# Side-chain swaps in a minibinder for archaeal ribosomal protein eL31

The target was the archaeal large ribosomal subunit protein eL31.

Target sequence: MAEERIYTIPLRDVKENVPSSKRAAKAIRYIKKFVAKHMKNENVKLSESVNEKVWERGIKKIPSKVRVRVKTQEDGSVSVEMAE

Starting binder: MDPRAEIRELRRELRVVRRAMDRVTGAHARVMERLNREIRAAPDSGELRRAKRRARREFFRMYEALLSIEIAKEARIRELEAELAQ

Here is the predicted structure of the unmutated complex.
């Protein structure tokens, strides 16, 4: 049975500690590492929907949090999609 | 290779990967700034909006691939450090 979890990932540290020109990229990095840590699985694949959400307001205006649906696939990878 | 030497090599490799991530991010920011200027000058251009989406997808593919490498190397370092702590 595929394991599914919902995470609300706060991005406050990225917003407050990262120069604005790098925030969107660092948010992607933070989300991927967050999921890898909490799922204990380094093989994390972020969907395009997550990318689109992080870049929605441009490179400098990332969301304060993202809510994601996380599933372990049959091949052992972990997929990450927007929950909303 | 002994665990300490392997950790030192992995840390060198991580610096390379992180510099590549920074280069890709910087290049993408410049592309986005240019495209945003062009879109302001031609807000009805479907071609420019499609170009912007393509650039975002290409950046995402490159950046996520580099992130996978970074995460794998960081995980290997943690394994080696745990072995040395025993």

Every structure described here, and the effect of every swap, came from computation rather than measurement.

## Design 1: glutamate 33 to arginine, tyrosine 63 to phenylalanine

Placing Arg33 and Phe63 in the binder gave a predicted loss against the starting design, which remained the reference. Position 33, in the binder's first helix, made no lasting contact either way. In the second helix, Phe63 still lay against the target's Ala25 and Ile28 but lacked the hydroxyl that had hydrogen-bonded to the Ala25 backbone, a plausible source of the loss.

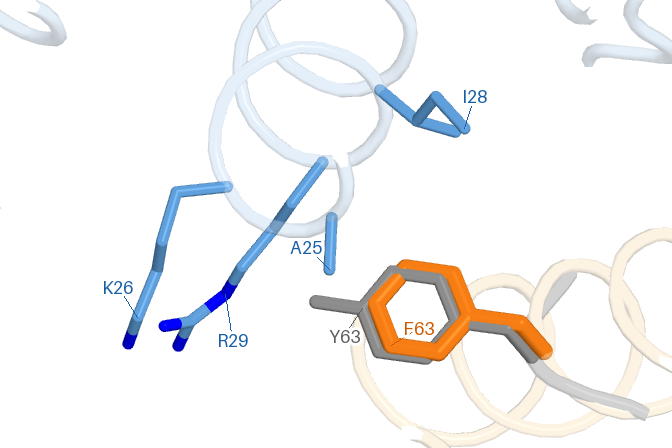
Tyrosine 63 to phenylalanine near target Ala25 and Ile28, with the old side chain gray, the new one orange and target residues blue. The close-ups each come from a single predicted structure, whose polar contacts are dashed; some don't hold up in repeat predictions, and the text doesn't count them.

## Design 2: alanine 29 to isoleucine, arginine 56 to asparagine

Ile29 and Asn56 together were predicted to stabilize the complex, and this design became the reference. The binder's Ala29 had only grazed the target's Ile59, whereas the larger isoleucine settled against it, joined by binder Met32. Asn56 traded the arginine's contact with target Trp55 for a backbone hydrogen bond to target Asn51. Better hydrophobic packing may have helped, though neither swap was tested alone.

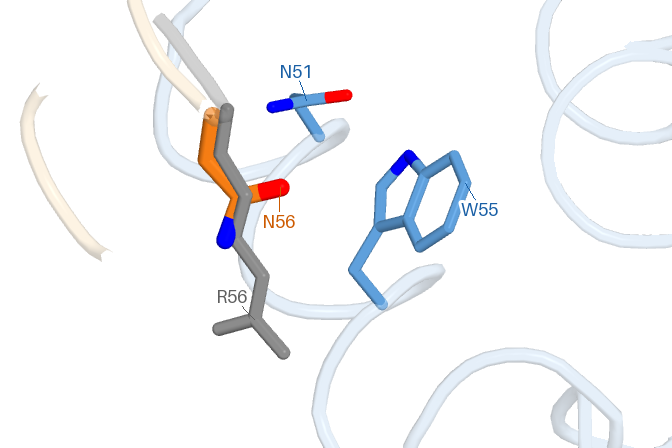
Arginine 56 to asparagine, with target Asn51 and Trp55.

## Design 3: phenylalanine 60 to isoleucine, serine 68 to aspartate

Ile60 with Asp68 brought a large predicted loss. The binder's Phe60 had spread across the target's Leu46, Ser47, Glu48 and Asn51, but isoleucine reached only Asn51. Asp68 replaced a hydrogen bond to target Lys32 with salt bridges to Lys32 and Lys45. Those charge pairs apparently could not make up for the missing ring.

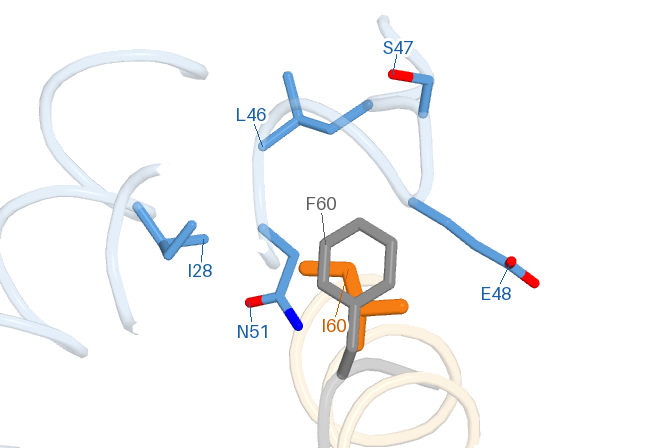
Phenylalanine 60 to isoleucine, with target Leu46, Ser47, Glu48 and Asn51.

## Design 4: glutamate 33 to arginine, phenylalanine 59 to tryptophan

For Arg33 with Trp59 the predicted effect was positive, and the new reference carried both alongside Ile29 and Asn56. The binder's Trp59 kept the phenylalanine's contacts with target Ala25 and Trp55 and extended to Ile28. Binder Ile29, Met32 and Asn56 also gathered around Trp55, although Asn56 lost its bond to Asn51. Arg33 only brushed the target's Ser21 and Ile59, so the larger ring seemed the likelier contributor.

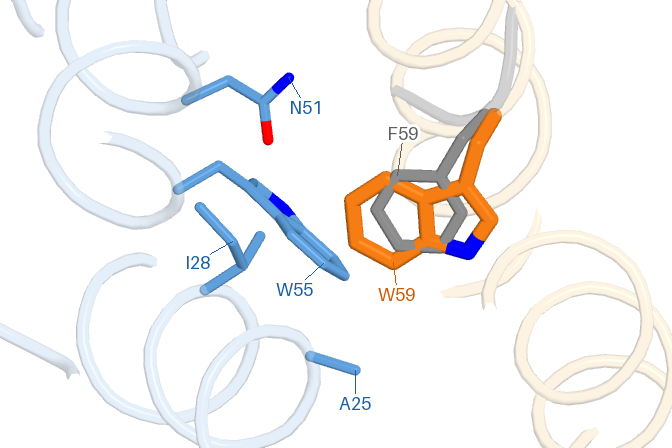
Phenylalanine 59 to tryptophan, with target Ala25, Ile28 and Trp55.

## Design 5: glutamate 64 to tyrosine, isoleucine 71 to glutamate

Tyr64 and Glu71 were predicted to destabilize the complex relative to Design 4. The binder's Glu64 had formed a salt bridge with target Lys32 and a hydrogen bond to the Leu46 backbone. Tyrosine gave up the bridge, kept the bond and added another to target Val44. Glu71 paired with Lys32 but lost the isoleucine's contacts with target Lys33 and Glu42. Either trade could have been costly.

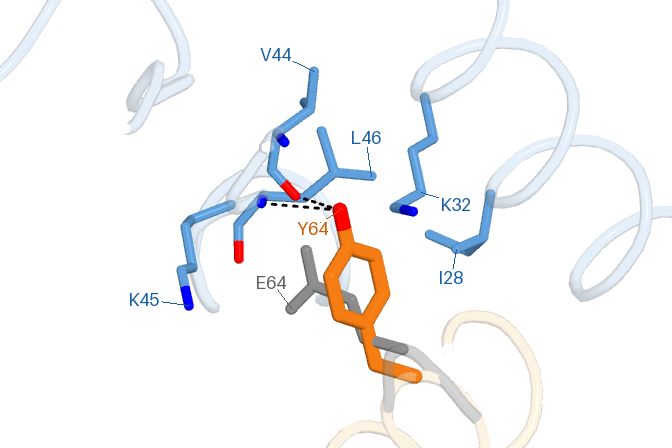
Glutamate 64 to tyrosine, with target Lys32, Val44 and Leu46.

## Design 6: arginine 18 to isoleucine, tryptophan 59 to histidine

The predicted effect of Ile18 with His59 was strongly negative. Removing the binder's Arg18 took a positive charge away from the target's Arg29 and Lys33, which should have eased repulsion. However, the smaller, more polar His59 hardly reached target Trp55, and binder Ile29, Met32 and Asn56 lost touch with it too. This suggested that a large ring at 59 held the cluster together.

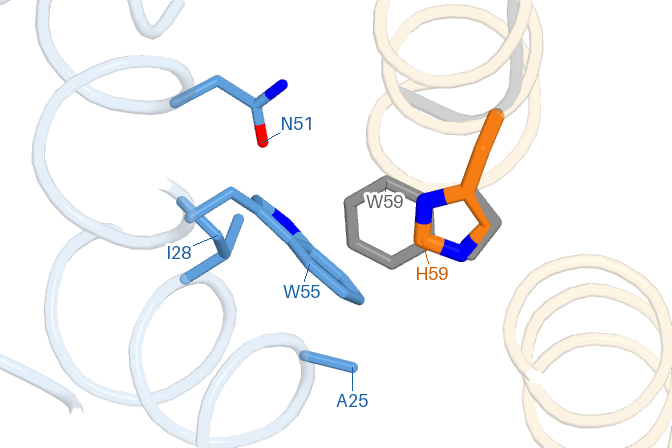
Tryptophan 59 to histidine, with target Ala25, Ile28 and Trp55.

## Design 7: tyrosine 63 to glutamate, glutamate 70 to aspartate

A large predicted loss followed from Glu63 and Asp70. The binder's Glu63 formed a salt bridge with target Arg29 but abandoned the tyrosine's packing against Ala25 and Ile28 and its backbone hydrogen bond. The shorter Asp70 held target Lys33 but no longer Arg29. Binder Met21, Asp22 and Thr25 picked up contacts with Arg29, which seemed a poor substitute.

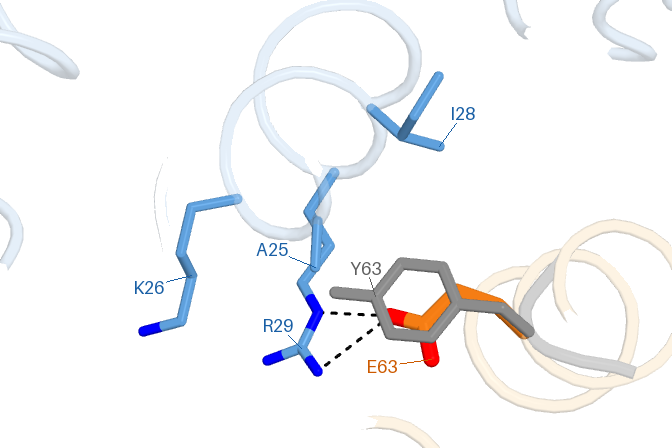
Tyrosine 63 to glutamate, with target Ala25, Ile28 and Arg29.

## Design 8: tyrosine 63 to tryptophan, leucine 67 to tryptophan

Tryptophans at binder positions 63 and 67 were predicted to destabilize the complex greatly. Trp63 rested on target Ile28 and Arg29, without the bond to Ala25. Trp67 kept the leucine's contacts with target Arg29 and Lys32 but missed Ile28. Such bulky rings, a helical turn apart, may have been too much for this surface.

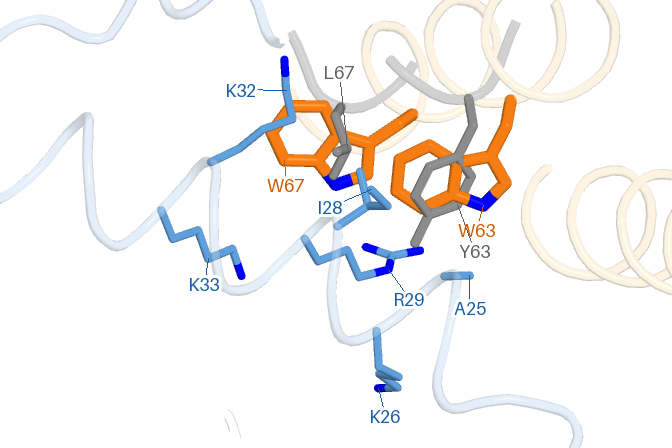
Tyrosine 63 and leucine 67 to tryptophan, with target Ala25, Ile28, Arg29 and Lys32.

## Design 9: tyrosine 63 to tryptophan, glutamate 64 to isoleucine

Combining Trp63 with Ile64 produced a large predicted loss. The binder's Trp63 touched only target Ala25 and made no hydrogen bond there. Ile64, whose side chain can form neither salt bridges nor hydrogen bonds, merely skimmed target Ile28. Neighboring polar anchors had thus gone together, which probably explained the severity.

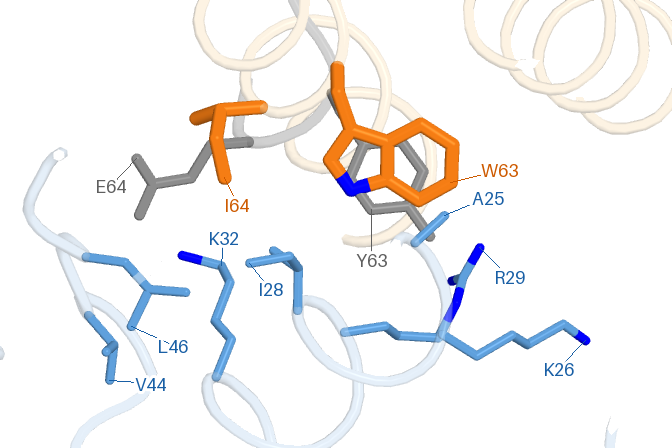
Tyrosine 63 to tryptophan and glutamate 64 to isoleucine, with target Ala25, Ile28, Lys32 and Leu46.

## Design 10: tyrosine 63 to tryptophan, glutamate 64 to lysine

With Trp63 and Lys64 in the binder, the predicted effect was sharply negative. The tryptophan covered target Ala25, Ile28 and Arg29, again without a hydrogen bond. Lys64 kept only a faint contact with target Leu46. Its positive charge was presumably ill suited to a site flanked by the target's Lys32 and Lys45.

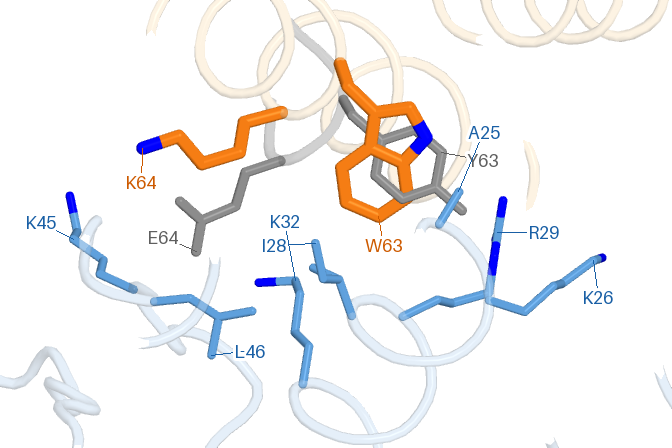
Tyrosine 63 to tryptophan and glutamate 64 to lysine, with target Ala25, Lys32, Lys45 and Leu46.

## Design 11: proline 43 to serine, glutamate 64 to asparagine

Ser43 and Asn64 left the predicted stability essentially unchanged, and Design 4 stayed the reference. Position 43, in the binder's loop, had no persistent target contact before or after. Asn64 lost the salt bridge and the contacts with target Lys45 and Leu46, but hydrogen-bonded to Lys32. A neutral polar partner for that lysine therefore appeared sufficient.

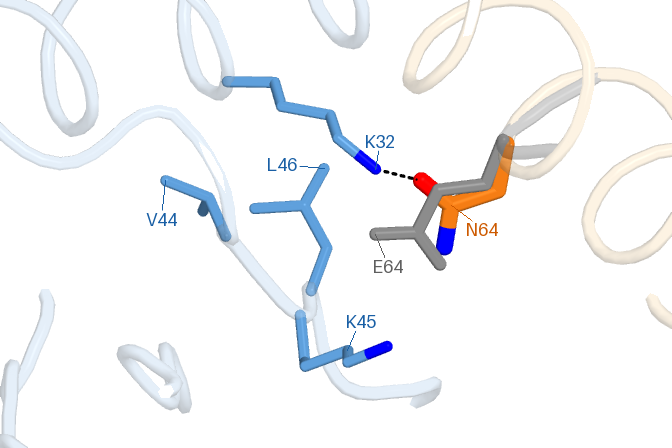
Glutamate 64 to asparagine, with target Lys32, Lys45 and Leu46.

## Design 12: asparagine 56 to histidine, leucine 67 to methionine

His56 with Met67 registered a predicted loss. Each kept its predecessor's partners: target Trp55 for His56, and target Ile28, Arg29 and Lys32 for Met67. Binder Met32 slipped away from Trp55, but otherwise the contacts did not explain the result.

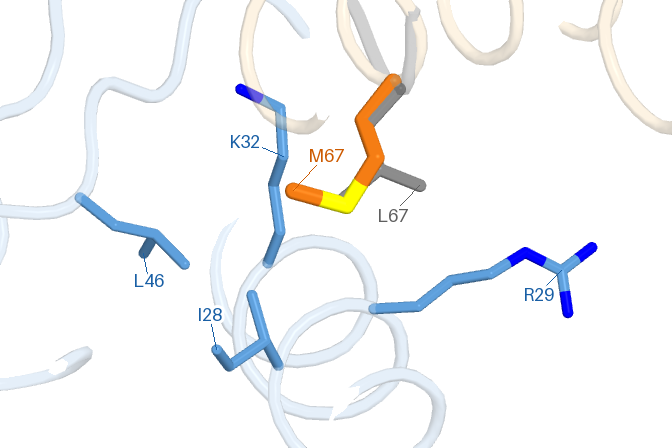
Leucine 67 to methionine, with target Ile28, Arg29 and Lys32.

## Design 13: histidine 28 to glutamine, glutamate 64 to isoleucine

The predicted effect of Gln28 and Ile64 was negative. The binder's Gln28 lay against target Trp55 as the histidine had. Ile64 made only glancing contact with target Ile28, Lys32 and Leu46, so the missing polar interactions were the likelier cause. The loss was milder than in Design 9, hinting that replacing Tyr63 had added to the cost there.

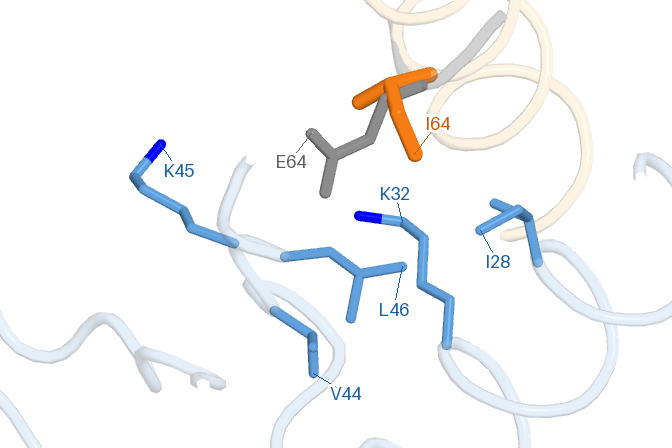
Glutamate 64 to isoleucine, with target Ile28, Lys32 and Leu46.

## Design 14: threonine 25 to aspartate, asparagine 56 to proline

Asp25 and Pro56 were predicted to destabilize the complex severely. Binder position 25 stayed at the fringe of target Ala25. Pro56 left target Trp55 for a backbone hydrogen bond with Asn51. Binder Ile29 and Met32 also left Trp55, and Tyr63 lost its bond to Ala25. Proline lacks the amide hydrogen a helix needs, so distortion of the second helix may have spread through the interface.

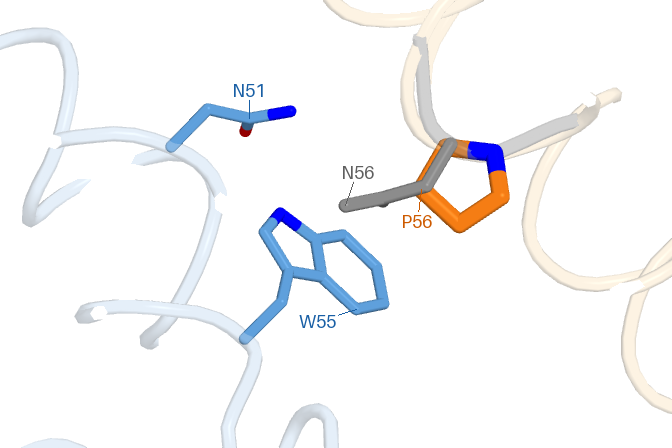
Asparagine 56 to proline, with target Asn51 and Trp55.

## Design 15: arginine 18 to glutamine, glutamate 70 to tryptophan

Introducing Gln18 and Trp70 led to a predicted loss. The binder's Gln18 replaced a like-charge encounter with a hydrogen bond to target Arg29. Trp70 leaned on target Arg29 and Lys33, where glutamate had formed salt bridges. Losing that charge pairing probably outweighed any relief at position 18.

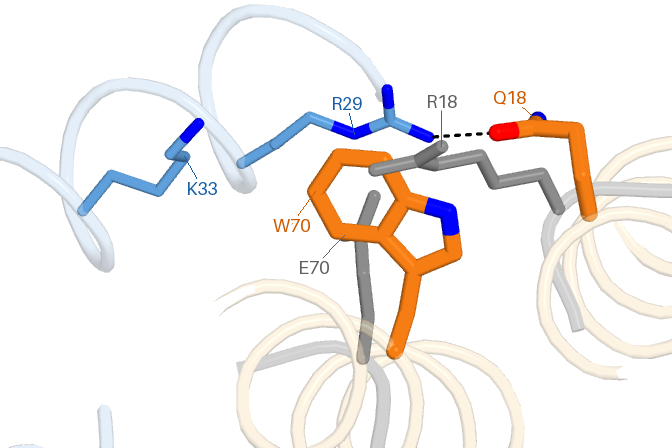
Glutamate 70 to tryptophan and arginine 18 to glutamine, with target Arg29 and Lys33.

## Design 16: tyrosine 63 to isoleucine, leucine 67 to tryptophan

For Ile63 with Trp67, the predicted loss was large. The binder's Ile63 made no sustained contact with the target, while Trp67 retained the leucine's partners, target Ile28, Arg29 and Lys32. The vacated tyrosine site was the clearest change, though the bulk at 67 may have contributed.

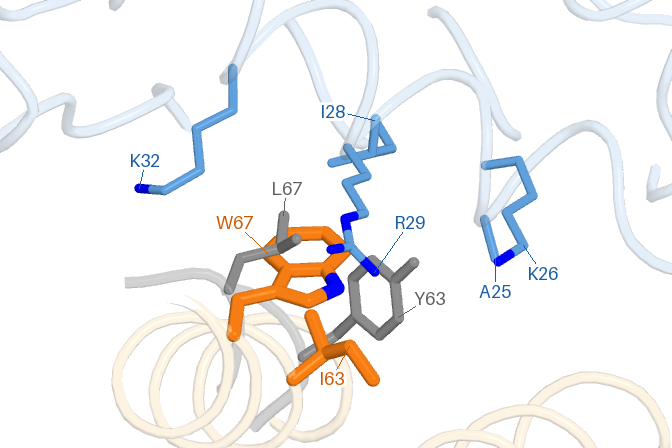
Leucine 67 to tryptophan and tyrosine 63 to isoleucine, with target Ala25, Ile28, Arg29 and Lys32.

## Design 17: arginine 33 to serine, glutamate 70 to lysine

Ser33 and Lys70 had a strongly negative predicted effect. Binder position 33 remained marginal, just grazing target Ile59. Lys70 lost the salt bridges to target Arg29 and Lys33 and found no new partner, as might be expected from repulsion. Binder Tyr63 also switched its hydrogen bond from target Ala25 to Arg29.

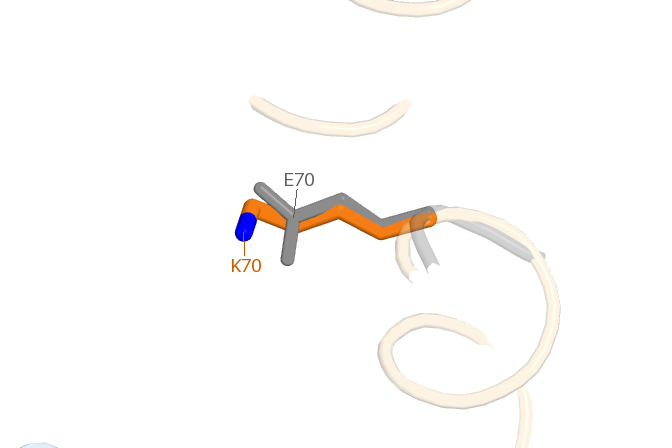
Glutamate 70 to lysine, with the old binder laid onto the new pose and no target residue close enough to draw.

## Design 18: arginine 57 to aspartate, phenylalanine 60 to tryptophan

Asp57 with Trp60 was predicted to destabilize the complex substantially. The binder's Arg57 had rested against target Glu48, and aspartate put a like charge there. Trp60 kept target Ile28, Leu46 and Asn51 but lost Ser47 and Glu48, while binder Glu64 no longer packed against target Lys32, Lys45 and Leu46. Both repulsion and an oversized ring could have been responsible.

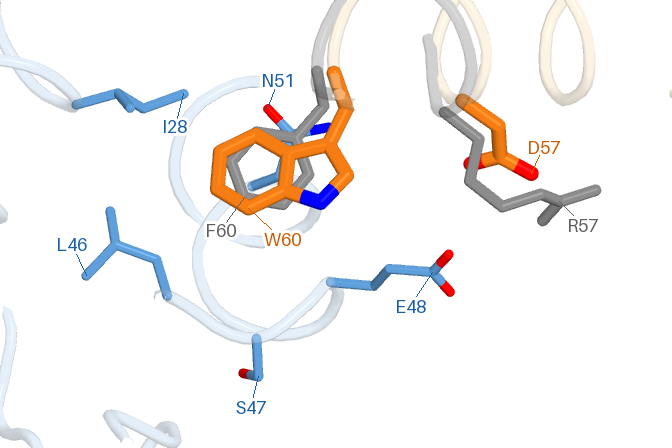
Phenylalanine 60 to tryptophan and arginine 57 to aspartate, with target Leu46, Ser47, Glu48 and Asn51.

## The best design and what eL31 wants

Design 4 was the best overall, with a confidently modelled interface and a large predicted gain over the start. It carried alanine 29 to isoleucine, glutamate 33 to arginine, arginine 56 to asparagine and phenylalanine 59 to tryptophan.

Final binder: MDPRAEIRELRRELRVVRRAMDRVTGAHIRVMRRLNREIRAAPDSGELRRAKRRANREWFRMYEALLSIEIAKEARIRELEAELAQ

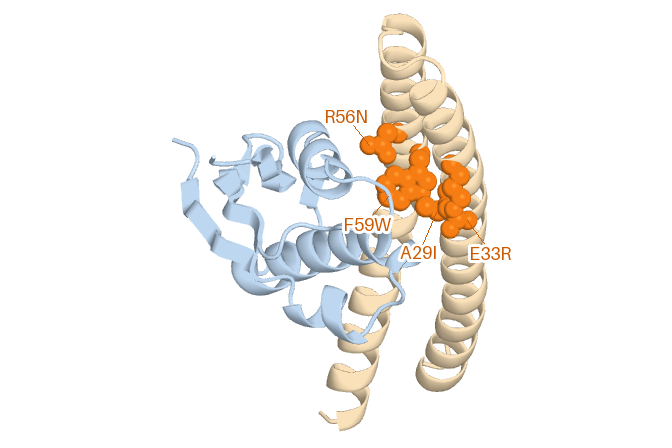
The final complex, with the target pale blue, the binder pale orange and side chains that differ from the start as orange spheres.

Because swaps came in pairs, lessons about single positions remained inferences. Around the target's Trp55 and Ile59, the predictions favored a largely hydrophobic cluster of binder Ile29, Met32 and Trp59, with His28 and Asn56 alongside. In the middle of the interface, they favored Phe60 over target Leu46 to Asn51, Tyr63 with its hydroxyl reaching the target's Ala25 backbone, and Leu67 against target Ile28, Arg29 and Lys32.

The target's basic patch called for complementary partners: glutamate or asparagine at binder position 64 for Lys32, and glutamate at 70 for Arg29 and Lys33. Binder Ile71 added packing nearby, while the salt bridges from Glu74 to target Lys33 and Arg78 to target Glu42 went untested.

The predictions argued against lysine at binder positions 64 or 70, isoleucine at 64, proline at 56, aspartate at 57, a small ring at 59, and tryptophan at 60, 63, 67 or 70. Above all, they disfavored giving up a well-seated aromatic ring, even when new salt bridges formed.